Designing a nanobody against a dodecin domain-containing protein

The target, a dodecin domain-containing protein from Actinomycetota: MHPTRLGHVEERRPSRVLRPGTMPGEEVVMSDYIERGAIKVIEVIGVSTESFEDAVHQAVAKAAESVRGITGIEVTNLSGQVRDGRISQYRAAVKLAFTVR

The starting nanobody, numbered sequentially along its chain: DVQLVESGGGLVQPGGSLRLSCAYSGSTSSIVVMDWYRQAPGKERELVAGIAVYRGPYADSTNYADSVKGRFTISRDSAKNTVYLQMNSLKPEDTAVYYCNAKAVRSYRLYQYWGQGTQVTVSS

Predicted structure:
């Protein structure tokens, strides 16, 4: 699993010059390659009074309380409650993937 | 982007203690999870402990692998941008390279970042 796609420490380019602010993140995607096994997917609706990005953050953080090893997310819907012409609550429906072991 | 620097590894006798540190910097408000993994020679990397990071005044939530429950404690000091792994009652089986991992949500996508690793050796 790790050696082929996750930027595994052993497969990273150790000769890469790494400095604070220059190290790129590795995107974790829902359809990441596995040779065998299963991927479990759950859906969580995150909510926020601040932004859609914070709503996604809350969904992922809440899922991580009970589900270890999240390997991907997909935001499937963004919606909001409106009051007085303003968005009063931001909602994000998020599918979260993890490998069943 | 997020940068992670581990420290605190070393050689310790069985039954001893160590505290690992992972200093994180960069786009830290995007971090949703910080984890400690370990990898012993010839074995797969395994998740040891994790901490879910909320924005705002909410308390973080922690979780542990069964093999370390009651012996290891993960914690975070947000003022120092540092995650700790307190390892007590260490056993030879805990010998491994320990890696800090952060997952961050940015632009509605999930990214992960790894530290360089720190060696922990538990031996007489």
């Amino acid at each position: 699993m790790h050696p082929t796609r996750l930027g595994h420490v052993e497969e990273r380019r150790p000769s890469r010059v790494l400095r604070p602010g220059t190290m790129p993140g590795e995107e974790v995607v829902m359809s990441d390659y596995i040779e065998r096994g299963a991927i479990k997917v759950i859906e969580v609706i995150g909510v926020s009074t601040e932004s859609f990005e914070d709503a996604v953050h809350q969904a992922v953080a809440k899922a991580a309380e009970s589900v270890r090893g999240i390997t991907g997310i997909e935001v499937t819907n963004l919606s909001g409650q409106v009051r007085d012409g303003r968005i009063s609550q931001y909602r994000a429906a998020v599918k979260l993937a993890f490998t069943v072991r | 982007d997020v940068q992670l620097v581990e420290s605190g590894g070393g050689l310790v006798q069985p039954g001893g203690s160590l505290r690992l540190s992972c200093a994180y910097s960069g786009s830290t408000s995007s971090i949703v999870v910080m984890d400690w993994y370990r990898q012993a020679p010839g074995k797969e990397r395994e998740l040891v402990a994790g901490i879910a990071v909320y924005r705002g005044p909410y308390a973080d939530s922690t979780n542990y692998a069964d093999s370390v429950k009651g012996r290891f404690t993960i914690s975070r000091d947000s003022a120092k941008n540092t995650v700790y792994l307190q390892m007590n009652s260490l056993k030879p089986e805990d010998t491994a390279v320990y890696y800090c991992n952060a997952k961050a949500v940015r632009s509605y996508r999930l990214y992960q970042y790894w530290g360089q690793g720190t060696q922990v050796t538990v031996s007489s």

All structures and binding effects here, however plausible, are computed rather than measured.

1. Histidine in place of the binder's Arg55, with tryptophan in place of Tyr108, is expected to reduce affinity. In the starting design, our template, Arg55 in CDR2 forms a salt bridge with the target's Asp54, while Tyr108 in CDR3 lies against its Phe52, Glu53, Val56 and Val75. Histidine is shorter than arginine and mostly uncharged, and tryptophan needs extra room. Either could matter, but the variant has no reliable pose to inspect.

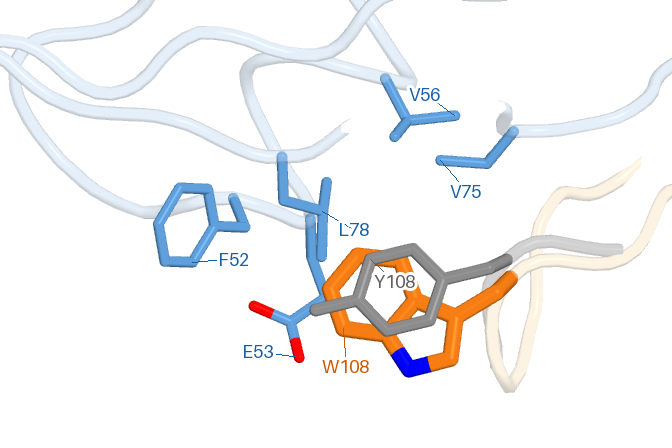
Tryptophan (orange, new) in place of Tyr108 (gray, old), with target residues Phe52, Glu53, Val56, Val75 and Leu78 in blue. Here and below, any dashes link polar atoms that lie close in one sampled model; a bond that most other predictions lack is treated as absent in the text.

2. Isoleucine in place of Val32 and phenylalanine in place of Tyr54 bring a large predicted loss. The template's Val32, in CDR1, rests on the target helix at His57 and Val60, and its Tyr54 hydrogen bonds to Glu65 farther along. Phenylalanine lacks the hydroxyl for that bond and isoleucine may crowd the helix, though the new placement is too uncertain to tell.

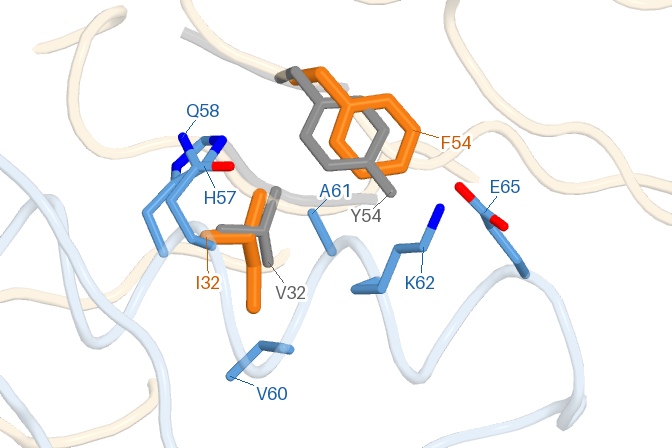
The swaps at 32 and 54, near target His57, Val60, Ala61 and Glu65.

3. Threonine in place of both Tyr54 and Val105, plus glutamate in place of Tyr113, is expected to reduce affinity sharply. No dependable pose emerges. The old side chains cover the target's Ala61, Lys62 and Glu65; Val56 and Val60; and Pro24 and Gly25, respectively. All three replacements offer less nonpolar surface, a possible cause.

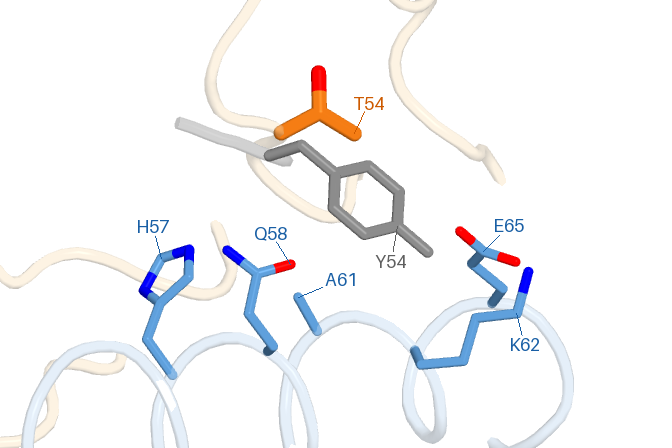
Threonine in place of Tyr54, near target Ala61, Lys62 and Glu65.

4. With phenylalanine in place of Leu110 and aspartate in place of Tyr111, the predicted loss is large. The template's Leu110 fits against target Val28 and Ile73, and its Tyr111 lies along Glu26 and Glu27. A rigid ring may not fit the first site, and aspartate probably repels the acids at the second. The variant cannot be placed with confidence.

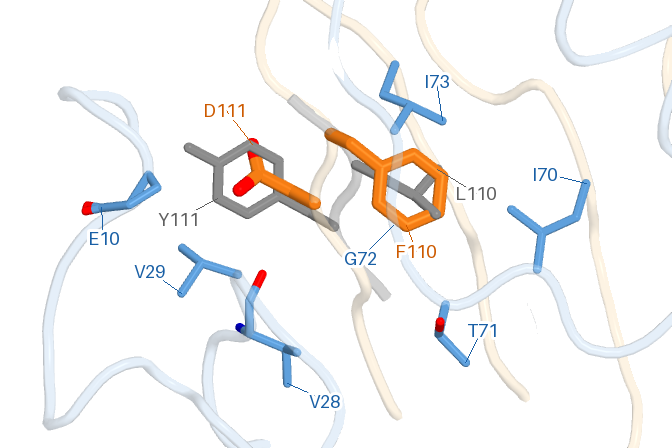
The swaps at 110 and 111, near target Glu10, Val28 and Ile73.

5. Aspartate in place of Ser29 and glycine in place of Arg55 are expected to reduce affinity greatly, and leave the binding mode unresolved. Ser29, in CDR1, only grazes the target's His57, whereas Arg55 hydrogen bonds to it and pairs with Asp54. Removing a positive charge while adding a negative one seems a poor match for this acidic end of the helix.

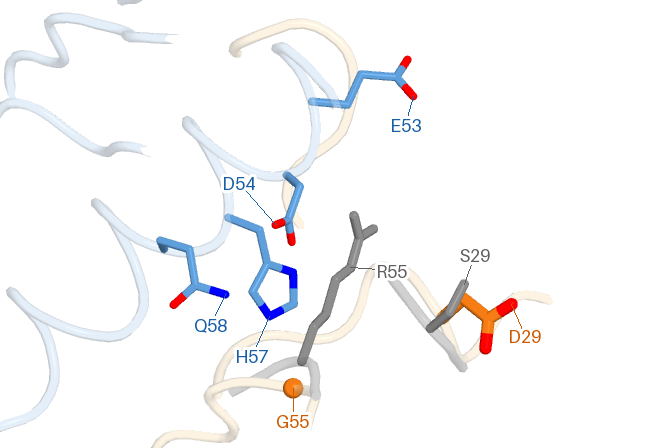
The swaps at 29 and 55, laid onto the template's pose, near target Glu53, Asp54 and His57.

6. Phenylalanine in place of Tyr54, now with histidine in place of Arg109, gives a large predicted loss. The swaps probably cost a hydrogen bond to the target's Glu65 and a salt bridge to its Glu27, though no trustworthy pose confirms this. Phe54 has now appeared in two heavy losses, but never alone.

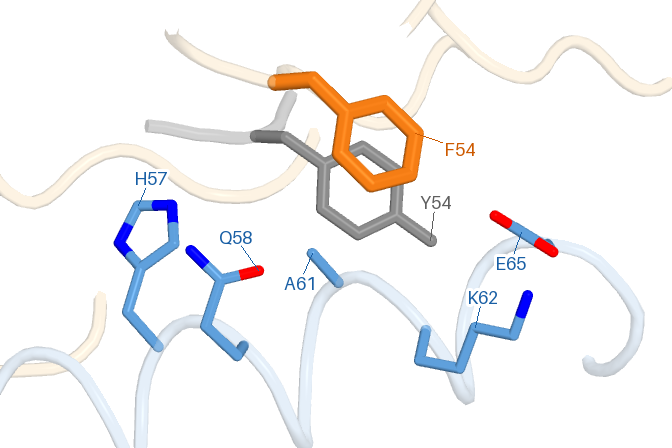
Phenylalanine in place of Tyr54, laid onto the template's pose, near target Ala61, Lys62 and Glu65.

7. Phenylalanine in place of Tyr108 and arginine in place of Tyr113 leave predicted affinity about the same. Phe108 keeps the target's Phe52, Val56 and Val75 and trades Glu53 for Leu78, suggesting that the hydroxyl is dispensable. Arg113 finds no lasting partner, and the binder shifts, losing Leu110's backbone bond to target Val28. The template stays.

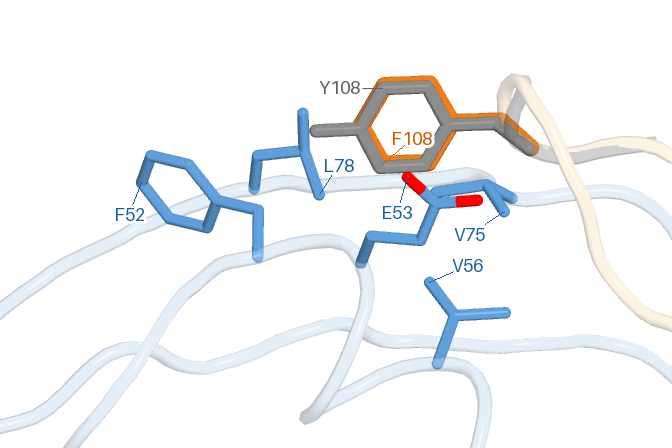
Phenylalanine in place of Tyr108, near target Phe52, Val56, Val75 and Leu78.

8. A large predicted loss follows arginine in place of Ala52 and glutamate in place of Tyr113. The template's Ala52, in CDR2, sits close against target Ala61 and Ala64, where a long, charged side chain may lack room. Glutamate also removes the ring that covers target Pro24 and Gly25. With no settled pose, neither swap can be singled out.

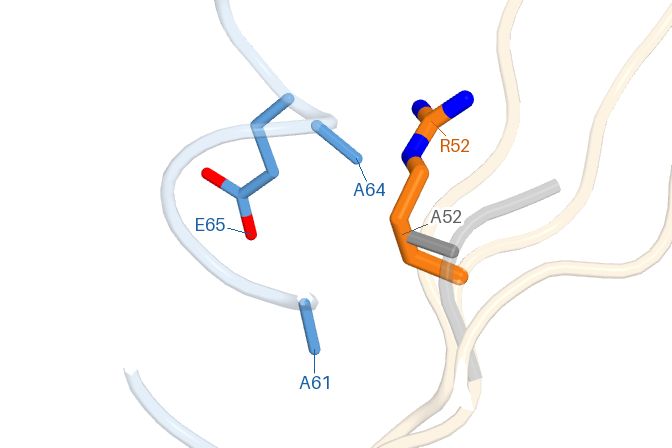
Arginine in place of Ala52, near target Ala61, Ala64 and Glu65.

9. Asparagine in place of Arg55, valine in place of Tyr111 and lysine in place of Gln112 are expected to reduce affinity substantially. Asparagine cannot form the salt bridge to target Asp54, and valine offers less surface to Glu26 and Glu27. Lysine puts a charge where the binder's Gln112 touches the target's nonpolar Val28. These are only candidate causes, since the modelled placement is unreliable.

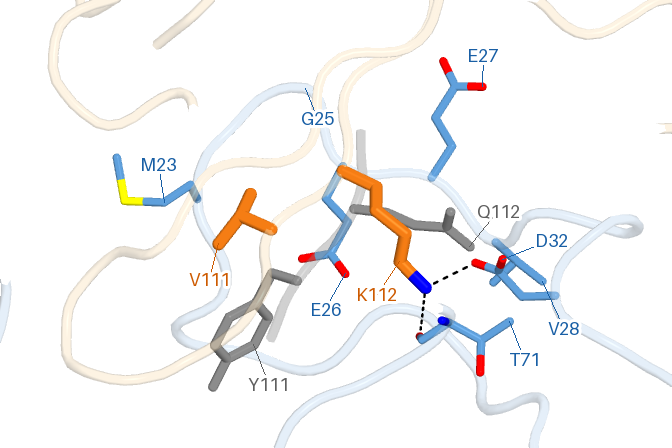
The swaps at 111 and 112, near target Glu26, Glu27 and Val28.

10. Valine in place of Thr28, isoleucine in place of Val33 and leucine in place of Tyr108 are expected to enhance affinity. Position 28 makes no stable contact either way, but the longer Ile33 now rests on target Ala64, which valine scarcely reached. Leu108 gives up the target's Val56 and Val75, keeps Phe52, reaches Leu78 and bonds to Glu53 through the backbone. A better nonpolar fit may explain the gain, and all three swaps enter the template.

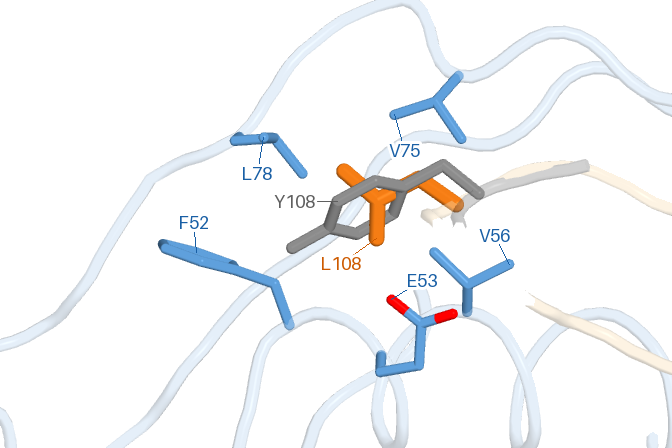
Leucine in place of Tyr108, near target Phe52, Glu53 and Leu78.

11. Histidine in place of Ser30, together with isoleucine in place of Leu110, produces a large predicted loss and no convincing pose. The template's Ser30 hardly meets target His57, while its Leu110 touches Ile73 and pairs backbones with the target's Val28. Isoleucine branches closer to the backbone and might disturb that fit, though the bulkier His30 could also be responsible.

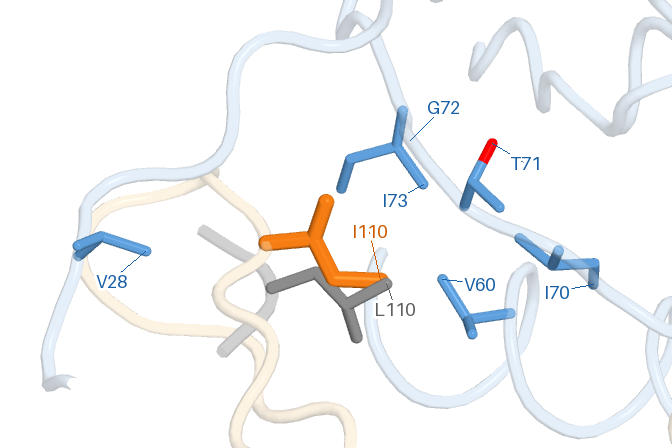
Isoleucine in place of Leu110, near target Val28 and Ile73.

12. Glycine in place of Ser30 and phenylalanine in place of Tyr111 make little predicted difference. Position 30 still just brushes target His57, and Phe111 lies along Glu26 and Glu27 as tyrosine did, so the ring seems to matter more than its hydroxyl. The binder's Arg55 loses its hydrogen bond to His57. Neither swap is kept.

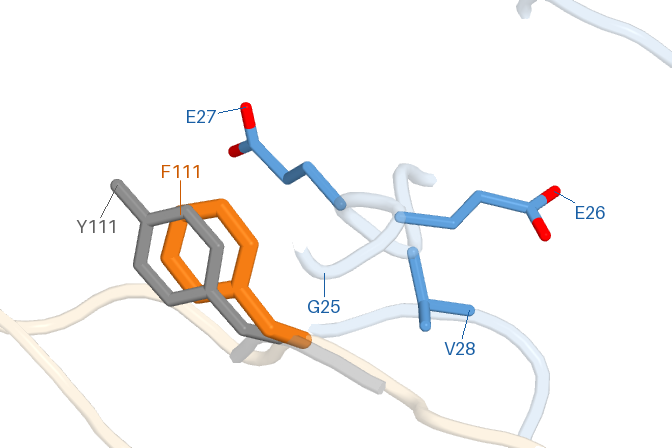
Phenylalanine in place of Tyr111, near target Glu26 and Glu27.

13. Glutamine in place of Ser29 and threonine in place of Leu110 are expected to reduce affinity considerably. Gln29 remains peripheral, while Thr110 keeps the backbone pairing with target Val28 and adds a hydrogen bond to Ile73's backbone, so local contacts do not explain the loss. The accompanying shift might: the binder's Val32, Ile33 and Tyr54 lose their hold on target Ala61, Ala64 and Lys62, respectively.

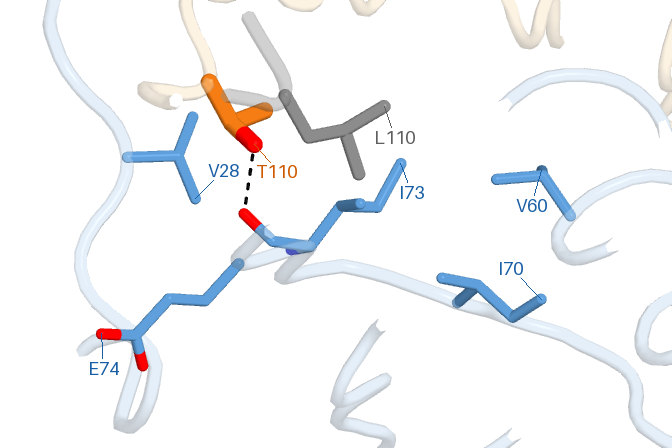
Threonine in place of Leu110, near target Val28 and Ile73.

14. Threonine in place of Val32 and tryptophan in place of Tyr111 yield a predicted gain. Threonine, shaped much like valine, keeps the contacts with target His57, Val60 and Ala61 and adds a hydrogen bond to His57. The broader Trp111 spans the target's Glu10 and Glu27. The binder also resettles, with Tyr54 leaving target Ala61 to hydrogen bond with Asp54. Any of these changes may contribute, and both swaps join the template.

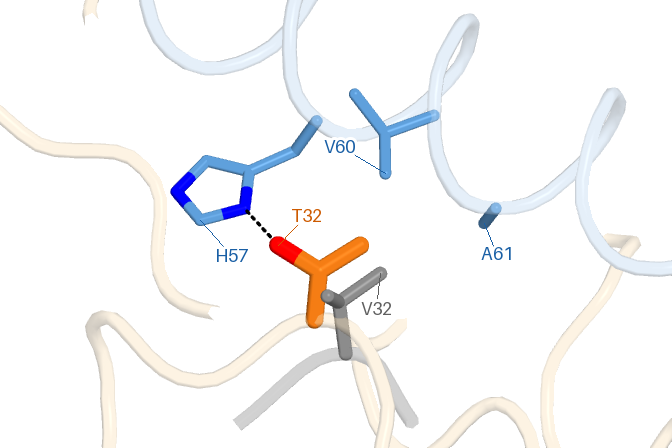
Threonine in place of Val32, near target His57, Val60 and Ala61.

15. Threonine in place of Ser30, histidine in place of Tyr54 and arginine in place of Lys103 are expected to reduce affinity. Thr30 stays marginal, and Arg103 in CDR3 gains a hydrogen bond to the backbone of target Ile70. However, His54 moves to the target's Ala61 and Glu65, abandoning tyrosine's bond to Asp54, and the binder's Arg55 loses a salt bridge to Glu50. The new bonds apparently fail to compensate.

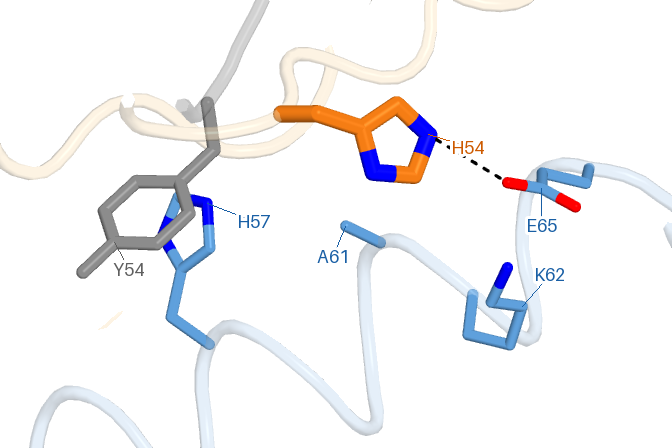
Histidine in place of Tyr54, with the old binder laid onto the new pose, near target Ala61 and Glu65.

16. Glycine in place of Ser30, methionine in place of Val105 and glutamate in place of Leu110 cause a large predicted loss, with no credible pose. Gly30 was tolerated earlier, which points toward the other swaps. The template's Val105 nestles against target Val56 and His57, where methionine may be too long. Glutamate would bring a charge into Leu110's nonpolar site at target Val9, Gly72 and Ile73.

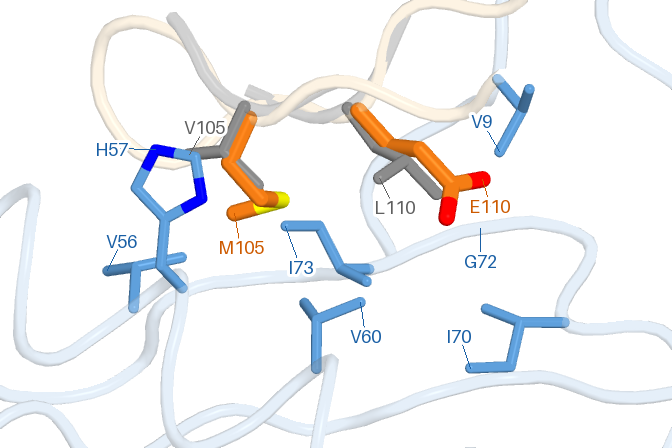
The swaps at 105 and 110, laid onto the template's pose, near target Val9, Val56, His57 and Ile73.

17. Threonine in place of Pro57, arginine in place of Ser107 and tyrosine in place of Trp111 amount to a predicted loss. Thr57, in CDR2, loses proline's faint contact with target Gln58, and Arg107 merely retains serine's backbone bond to Glu53. Tyr111 trades the target's Glu10 for Glu26. The binder shifts and its Arg55 lets go of target Glu50 and Gln58, which may account for the decline.

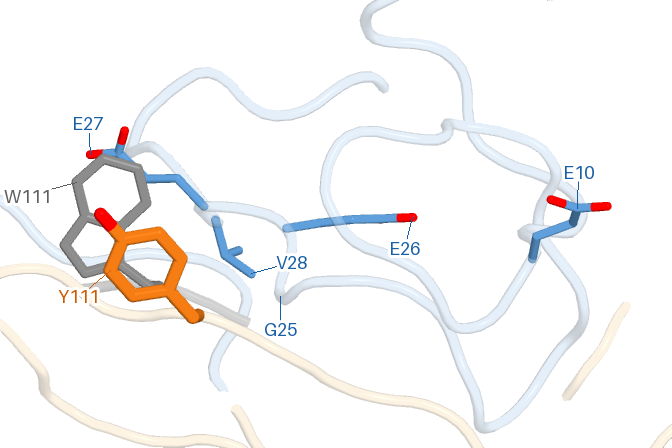
Tyrosine in place of Trp111, near target Glu10, Glu26 and Glu27.

18. Asparagine in place of Ser29 and tyrosine in place of Gly56 are expected to reduce affinity markedly. Asn29 only skims target His57, and Tyr56 finds no consistent partner. Glycine permits backbone turns that tyrosine resists, so CDR2 may be strained. In the shifted pose, the binder's Tyr54 loses its hydrogen bond to target Asp54, and Thr32 bonds to the helix backbone instead of His57's side chain.

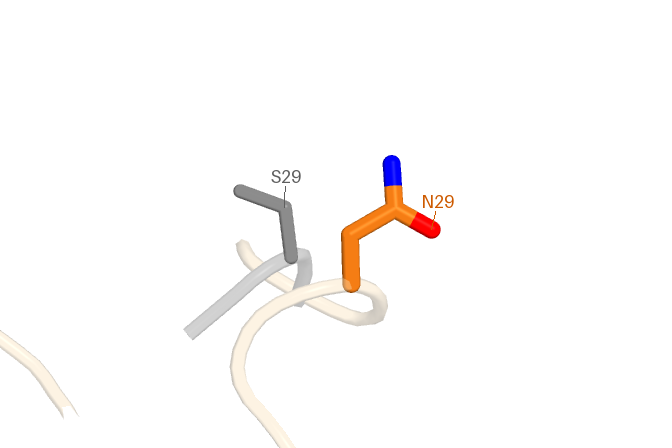
Asparagine in place of Ser29, with no target residue close enough to draw.

19. Valine in place of Ala52 and leucine in place of Gln112 are expected to enhance affinity. Val52 settles against target Ala61, which alanine by now hardly reaches. Leu112 gives up the template's hydrogen bond to target Glu11 but rests on Val28 and pairs backbones with Glu26, as Gln112 did at the start. The binder shifts, bringing Lys103 against target Ile70. Modest nonpolar additions seem to suit these sites, and both swaps are kept.

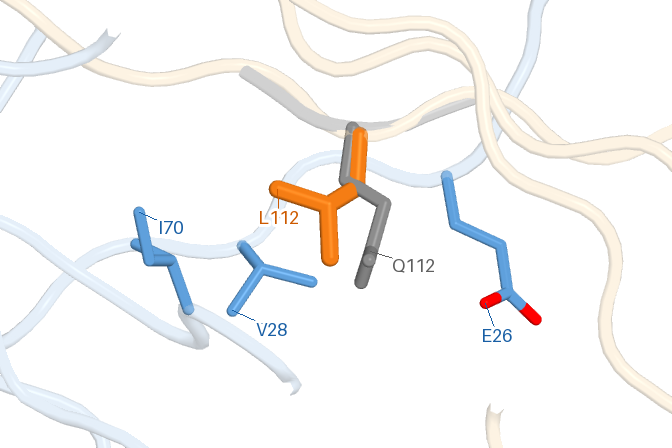
Leucine in place of Gln112, with the old binder laid onto the new pose, near target Glu26, Val28 and Ile70.

This last variant is the best overall, with a confidently modelled interface and a large predicted gain over the start. It carries Val28, Thr32, Ile33, Val52, Leu108, Trp111 and Leu112.

The final nanobody: DVQLVESGGGLVQPGGSLRLSCAYSGSVSSITIMDWYRQAPGKERELVAGIVVYRGPYADSTNYADSVKGRFTISRDSAKNTVYLQMNSLKPEDTAVYYCNAKAVRSLRLWLYWGQGTQVTVSS

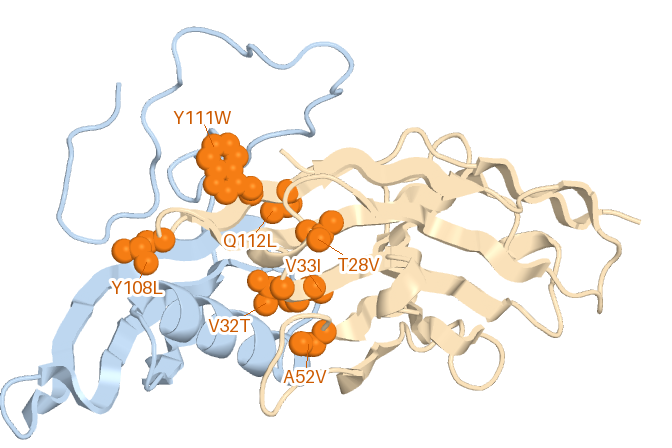
The final complex, with the target pale blue, the binder pale orange and the side chains that differ from the start as orange spheres.

Because the swaps came in groups, the lessons for individual positions are inferences. Along the target's helix, the predictions favor compact side chains: threonine at binder position 32 to bond with His57, isoleucine at 33 against Val60 and Ala64, and valines at 52 and 105 against Ala61 and Val56. At the helix's acidic end, they favor Tyr54 and Arg55 on the binder, engaging the target's Asp54 and Glu50, and a nonpolar residue such as leucine at 108 against Phe52.

The rest of CDR3 holds the neighboring strand and loops. Here the predictions favor leucine at 110 against target Gly72 and Ile73, a broad aromatic ring at 111 beside Glu27, and leucine at 112 against Val28, with its backbone paired to Glu26.

They argue against acidic residues at binder positions 110, 111 and 113, a long charged side chain at 52, and bulk at 56. Every variant that replaces Tyr54, Arg55, Val105 or Leu110 shows a predicted loss, and changes at the peripheral 29 and 30 never accompany a gain. An extra hydrogen bond appears to be worth little if the binder loses its fit along the helix.